# Shaping a minibinder against a microcompartment protein

A glutamate lies among valines, a leucine and a phenylalanine on the strands of the target, a microcompartment protein. Those strands and the neighboring helices form the site for a 72-residue minibinder.

Target sequence: MSNGGAAQSPASASPAPAPAARGGNDALGLVETKGLVGLIEGTDAMLKAANVTLAGRVQVGGGFVTTMVRGDVGSVRAAVEAGAEAAGRVGELVSAHVIPRPDPSLLKVFLA

Starting binder: SDGDTEVYAYKIKDKNDPNIYYIVLILYDVAKDKATAYVATFRNGVRVKLTSHRFKGLDKAFKFLDKFIEEN

Predicted structure:
Amino acid sequence: MSNGGAAQSPASASPAPAPAARGGNDALGLVETKGLVGLIEGTDAMLKAANVTLAGRVQVGGGFVTTMVRGDVGSVRAAVEAGAEAAGRVGELVSAHVIPRPDPSLLKVFLA
Amino acid sequence: SDGDTEVYAYKIKDKNDPNIYYIVLILYDVAKDKATAYVATFRNGVRVKLTSHRFKGLDKAFKFLDKFIEEN
């Protein structure tokens, strides 16, 4: 079942450095909290748990804030899991989500 | 399973104002059977409002969407 990547190209098929080519930062992670304590602790935990980038933060009314991270899907899963756990432990976790390949129009909703 | 979210996206034109449309995103956590609906309001192409709404189960999120469409 493993897929060794694309077949050798006739050109300089430096085939395996493919590590670069894997669109590795497609995934979007979201952790929504009510209140600052969960937000701060959740964000810190996300960034420490994995190689993810803080993509933004959006207020969604009523004291709720959604924090977003980007990275490869494995890193985003680890970050969201750690962030949700930390936010729930010290504050009020509302939701947590991982979207492996978000459509660009979805990003417009959150990162406008 | 634990980790990935199903995404359902809908664009809705306002009944009365052609300069307003909405995007409703339903993010469904399959493992926990919980959904979050984000409702974004756009006026003249600019997001002017964003709210979130939480539901136990995908059914309730779609009932919310149906009611939202009926009312807007």

All structures and binding outcomes here are computed predictions, not measurements. Each variant changes the binder and is compared with the working design, the best so far.

## 1. Y38A

Binder Y38 hydrogen-bonds to target E32 and T66 and rests against V60 and F110. Is Y38A a tighter or a looser binder?

Far looser, by prediction. No reliable pose emerges, but alanine probably leaves a hollow where the ring supplied both packing and polar bonds.

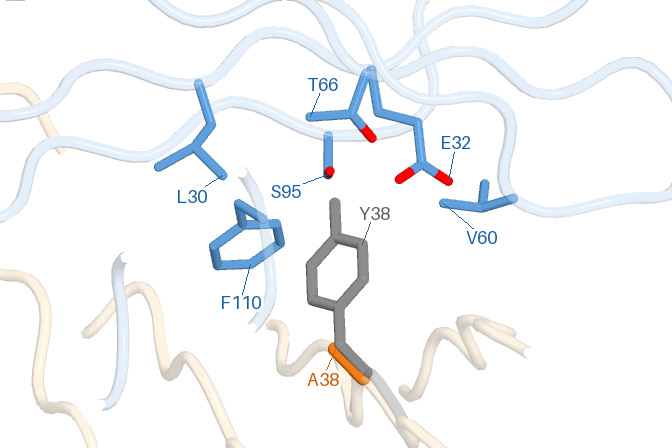
Y38A laid onto the earlier pose, old side chain gray and new orange, with target residues including E32, V60, T66 and F110 in blue. In every panel, a dashed line is a polar contact in that particular model; the text counts only contacts that most of the models share.

## 2. D4E/R47G

Binder D4 forms a salt bridge with target R77 and touches P100, while binder R47 hydrogen-bonds to target V109's backbone. Does D4E/R47G make a better or a worse binder?

A worse one, as modeled. Neither new residue holds a steady contact, and hydrogen bonds from binder T5 to target V98 and binder T36 to target H97 disappear. Either change could be responsible.

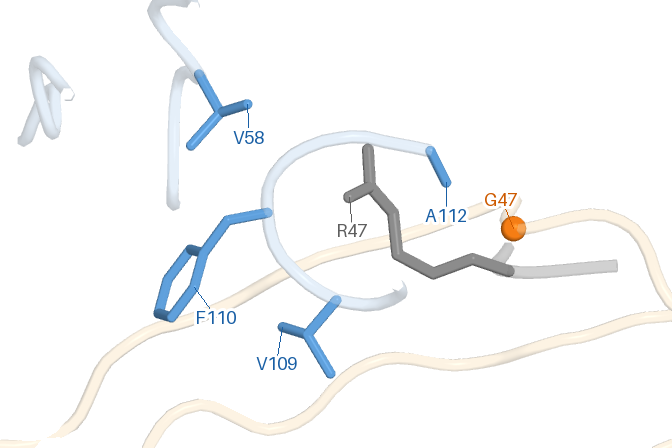
R47G beside target V58, V109, F110 and A112.

## 3. S52A

Binder S52 hydrogen-bonds to target E32 and touches V60. True or false: S52A costs some binding?

False; predicted binding improves, and S52A joins the working design. Alanine keeps only the V60 contact, and binder D4's contacts and a T5 backbone bond also go. A methyl group may suit the neighboring valine better than a hydroxyl does.

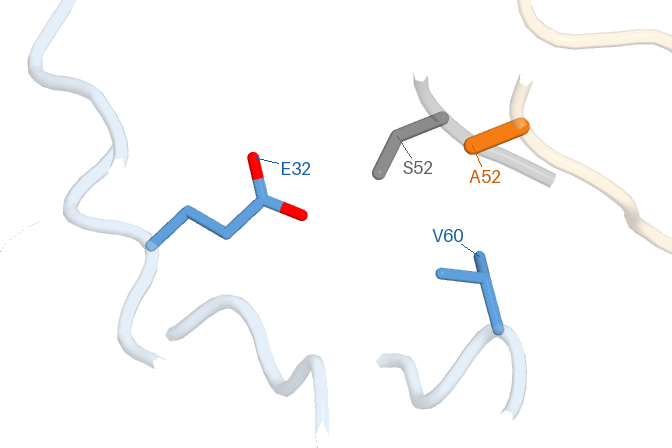
S52A beside target E32 and V60.

## 4. F42Q

Binder F42, on the third strand, lies against target K108. Keep or toss F42Q?

Toss; computed binding falls sharply. Glutamine finds no lasting contact, suggesting that the ring matters as a nonpolar surface for lysine's long hydrocarbon stem.

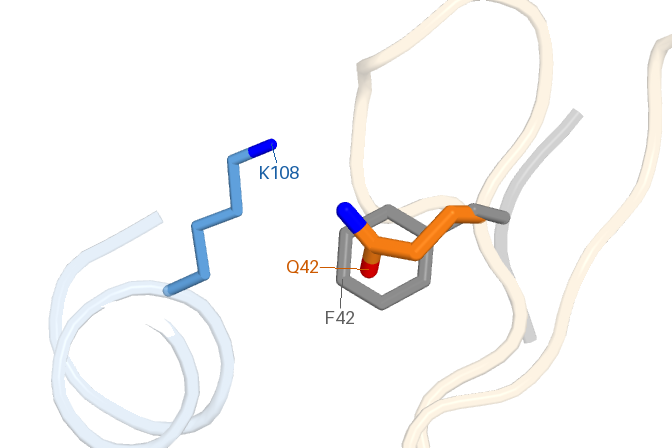
F42Q beside target K108.

## 5. R54W

Binder R54, on the fourth strand, forms a salt bridge with target E32 and touches F64. Does R54W hurt or help?

It hurts predicted binding badly. Tryptophan meets target F64 and V94, but that packing apparently cannot replace the charge pair.

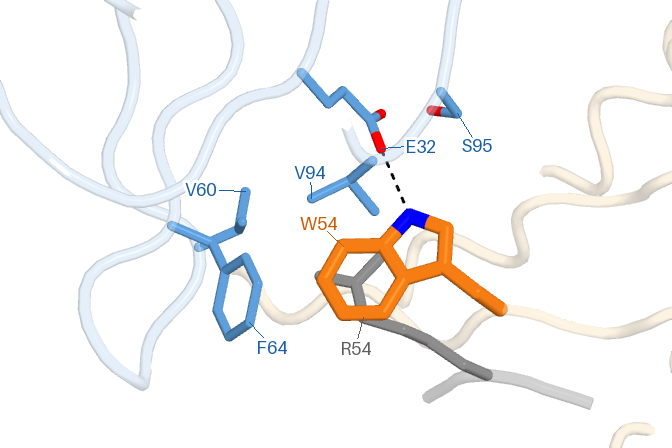
R54W near target E32, F64 and V94.

## 6. L25V

Binder L25, on the second strand, nestles against target L106, V109 and F110. Is L25V positive, negative or null for affinity?

Positive, the prediction says, so it carries forward. Valine still reaches L106 and V109. No added contact explains the gain, though valine's preference for strands may contribute.

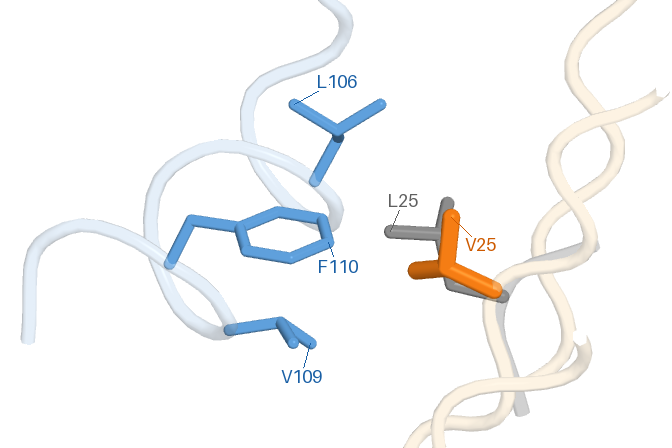
L25V beside target L106, V109 and F110.

## 7. L50I

Binder L50 covers target V58 and V60. Does L50I bind more tightly or more loosely than the working design?

Neither; expected affinity is similar, and leucine stays. Isoleucine covers the same valines, which seem to accept either shape.

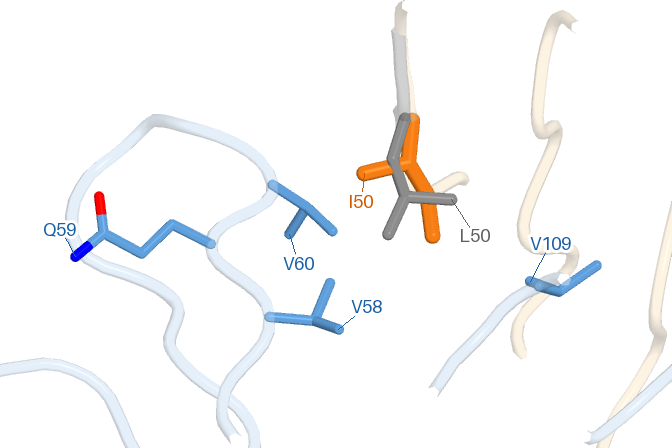
L50I near target V58, Q59 and V60.

## 8. R47Q

Binder R47 bonds to target V109's backbone and now touches A112. Would you judge R47Q a better or a worse binder?

Neither; it is predicted to be comparable, and arginine stays. Glutamine hydrogen-bonds to the target backbone at K108 and V109, so positive charge looks dispensable here.

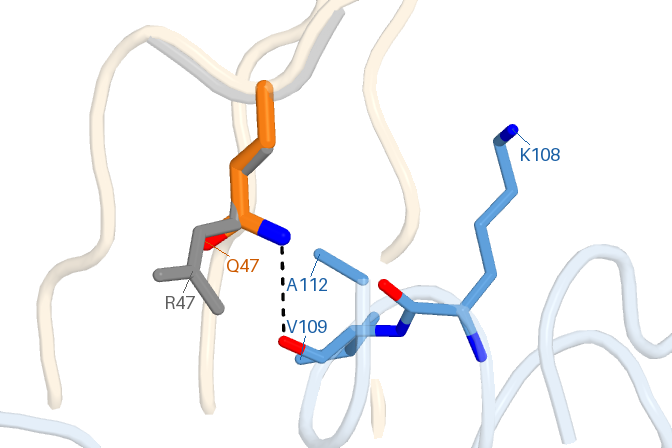
R47Q near target K108, V109 and A112, with the old binder laid onto the new pose.

## 9. R47M

True or false: R47M, replacing that same partner of target V109 and A112, sacrifices binding?

False; modeled binding is retained, and the working design stands. Methionine only grazes V109, so the backbone hydrogen bond also appears optional.

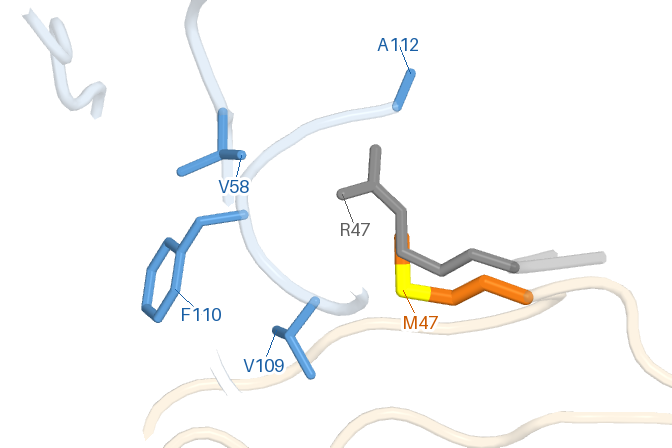
R47M near target V58, V109, F110 and A112.

## 10. A40S/L50Y

Binder A40 touches target V109, and binder L50 sits on target V58 and V60. Is A40S/L50Y one to keep or toss?

Toss; predicted binding is much worse, and the binder's placement is uncertain. Serine may bring a hydroxyl into a greasy spot, or tyrosine may crowd the valines, but their effects cannot be separated.

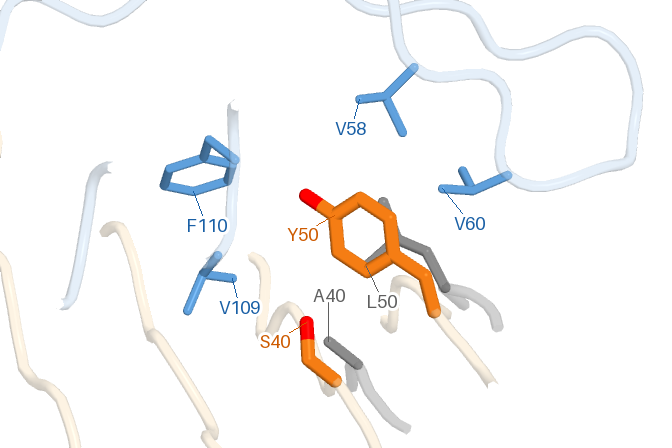
A40S/L50Y near target V58, V60, V109 and F110.

## 11. D29T

Binder D29 just brushes target H97. Would you say D29T hurts or helps?

Neither, by prediction, and aspartate stays. Threonine's contact is equally faint, which may explain the tolerance, although binder V7 loses touch with target L106.

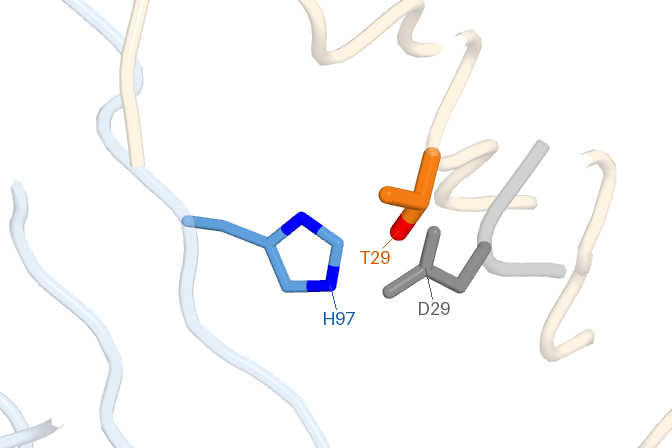
D29T beside target H97.

## 12. I23D

Binder I23 leans on a target helix at S105 and V109. How does I23D rate for affinity: positive, negative or null?

Negative, as computed. Aspartate retains only the V109 contact, and placing a charge against valine probably sheds water without gaining a polar partner.

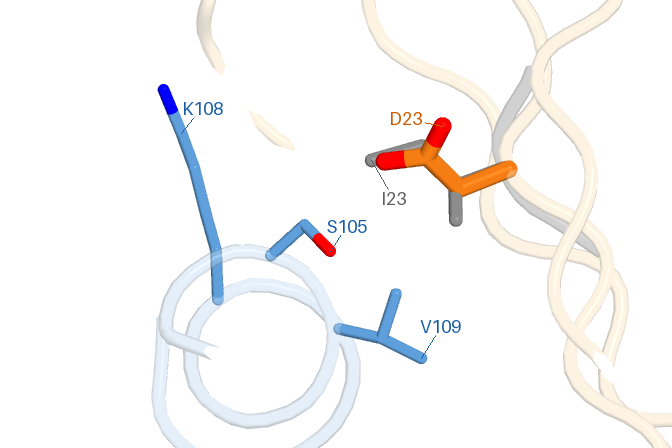
I23D near target S105, K108 and V109.

## 13. Y38F

In the working design, Y38 hydrogen-bonds to target E32 and contacts V60 and F110. Is Y38F tighter or looser?

Looser, in the model. Phenylalanine preserves both nonpolar contacts but cannot bond to E32, and the pose shifts. The hydroxyl therefore seems to contribute alongside the ring.

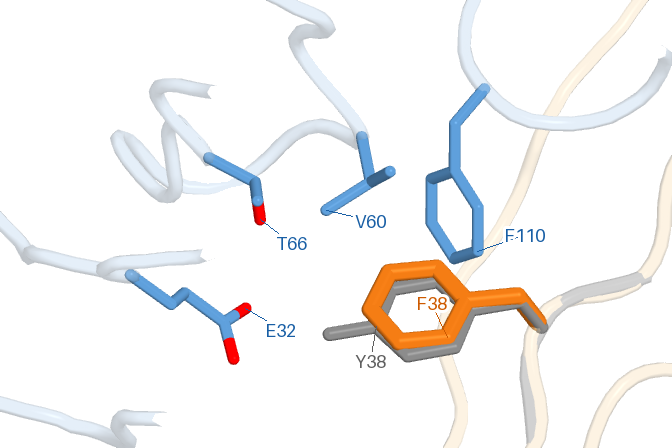
Y38F near target E32, V60, T66 and F110, with the old binder laid onto the new pose.

## 14. R54E

Binder R54 pairs with target E32 and lies against F64. Does R54E yield a better or a worse binder?

A worse binder is predicted. The new glutamate touches target V94 but sits close to E32, where repulsion is likely. The pose moves and, despite new contacts elsewhere, binder Y38 loses its own bond to that target glutamate.

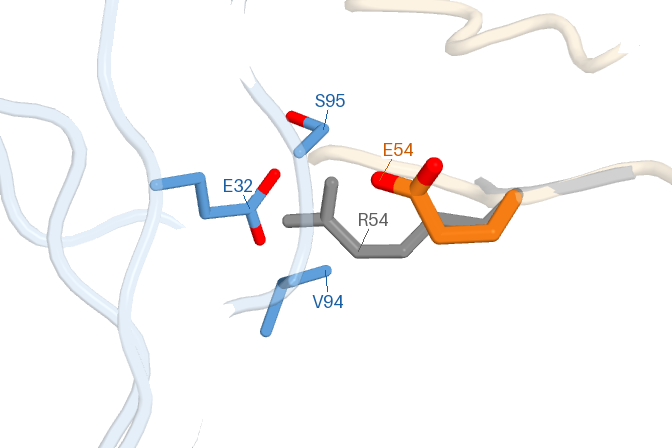
R54E near target E32, V94 and S95, with the old binder laid onto the new pose.

## 15. A31K

Binder A31 occupies a loop with no lasting target contact. True or false: A31K weakens binding?

False; expected binding holds level, and alanine stays. Lysine also finds no partner, presumably remaining in solvent.

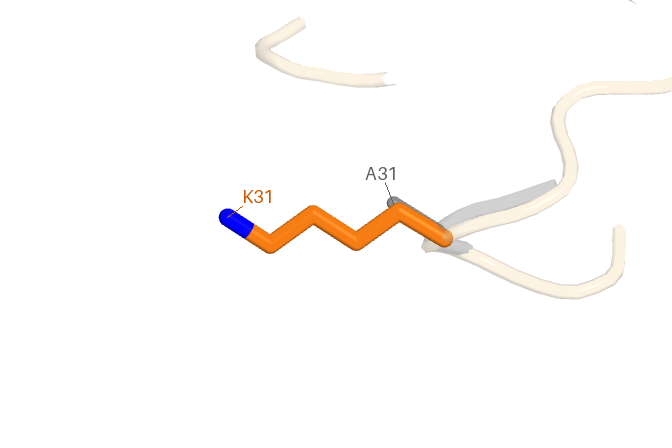
A31K with the old binder laid onto the new pose and no target residue near enough to draw.

## 16. D2I/A9I

Binder D2, in a loop, has no regular target partner, while A9, on the first strand, skims target S105. Keep or toss D2I/A9I?

Keep; predicted binding improves, and both enter the working design. Binder I2 settles against target V80, E81 and A96, and binder I9 meets target D103. The broader packing plausibly helps, though neither change can be credited alone.

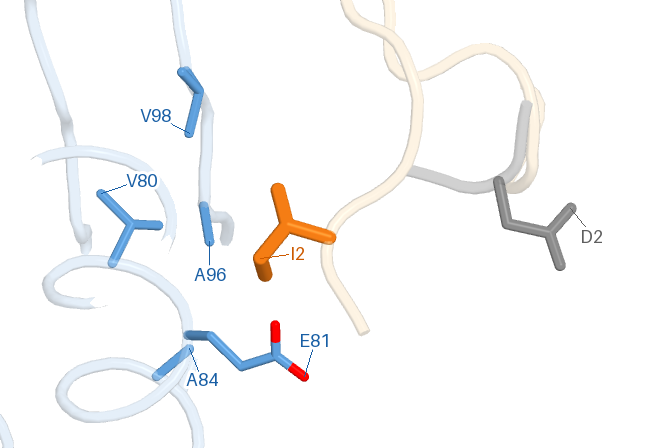
D2I near target V80, E81 and A96, with the old binder laid onto the new pose.

## 17. I2P/K63E

Binder I2 contacts target V80, E81 and A96, while K63, on the binder's helix, makes no steady contact. Does I2P/K63E hurt or help?

Neither, as modeled, so the pair is left out. Proline keeps the V80 and E81 contacts, and binder E63 stays unengaged. A compact nonpolar ring may cover enough of this patch.

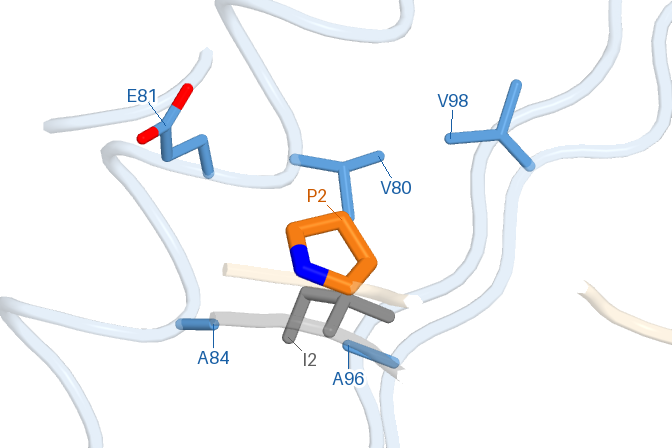
I2P near target V80, E81 and A96.

## What does this target want from a binder?

The best design carries D2I/A9I/L25V/S52A and is predicted to bind far better than the start.

Final binder: SIGDTEVYIYKIKDKNDPNIYYIVVILYDVAKDKATAYVATFRNGVRVKLTAHRFKGLDKAFKFLDKFIEEN

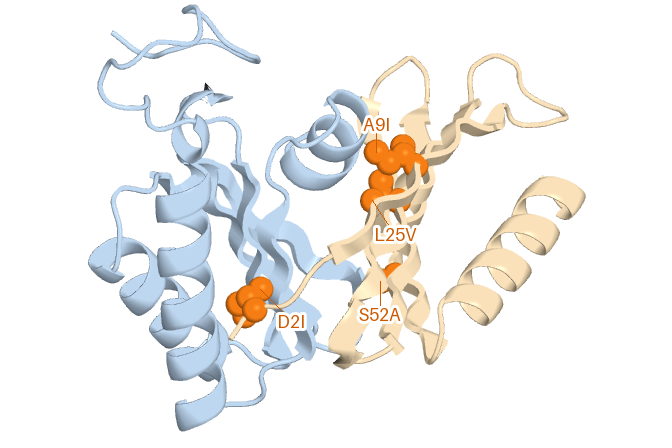
The final complex, target pale blue and binder pale orange, with side chains that differ from the start as orange spheres.

The predictions favor giving target E32 two binder partners: tyrosine at 38, for its ring and hydroxyl, and positively charged arginine at 54.

Around them, the predictions favor nonpolar side chains. Binder I23, V25, A40 and F42 cover the target helix from S105 to F110, while leucine or isoleucine at 50 and alanine at 52 meet target V60. Isoleucines at 2 and 9, introduced together, extend the interface. Binder positions 29 and 31 look tolerant, and 47 accepts glutamine or methionine.

In the binder, the predictions argue against trimming Y38, putting tryptophan or glutamate at 54, placing aspartate at 23 or trading the ring at 42 for glutamine. They also disfavor D4E/R47G and A40S/L50Y, each judged only as a pair.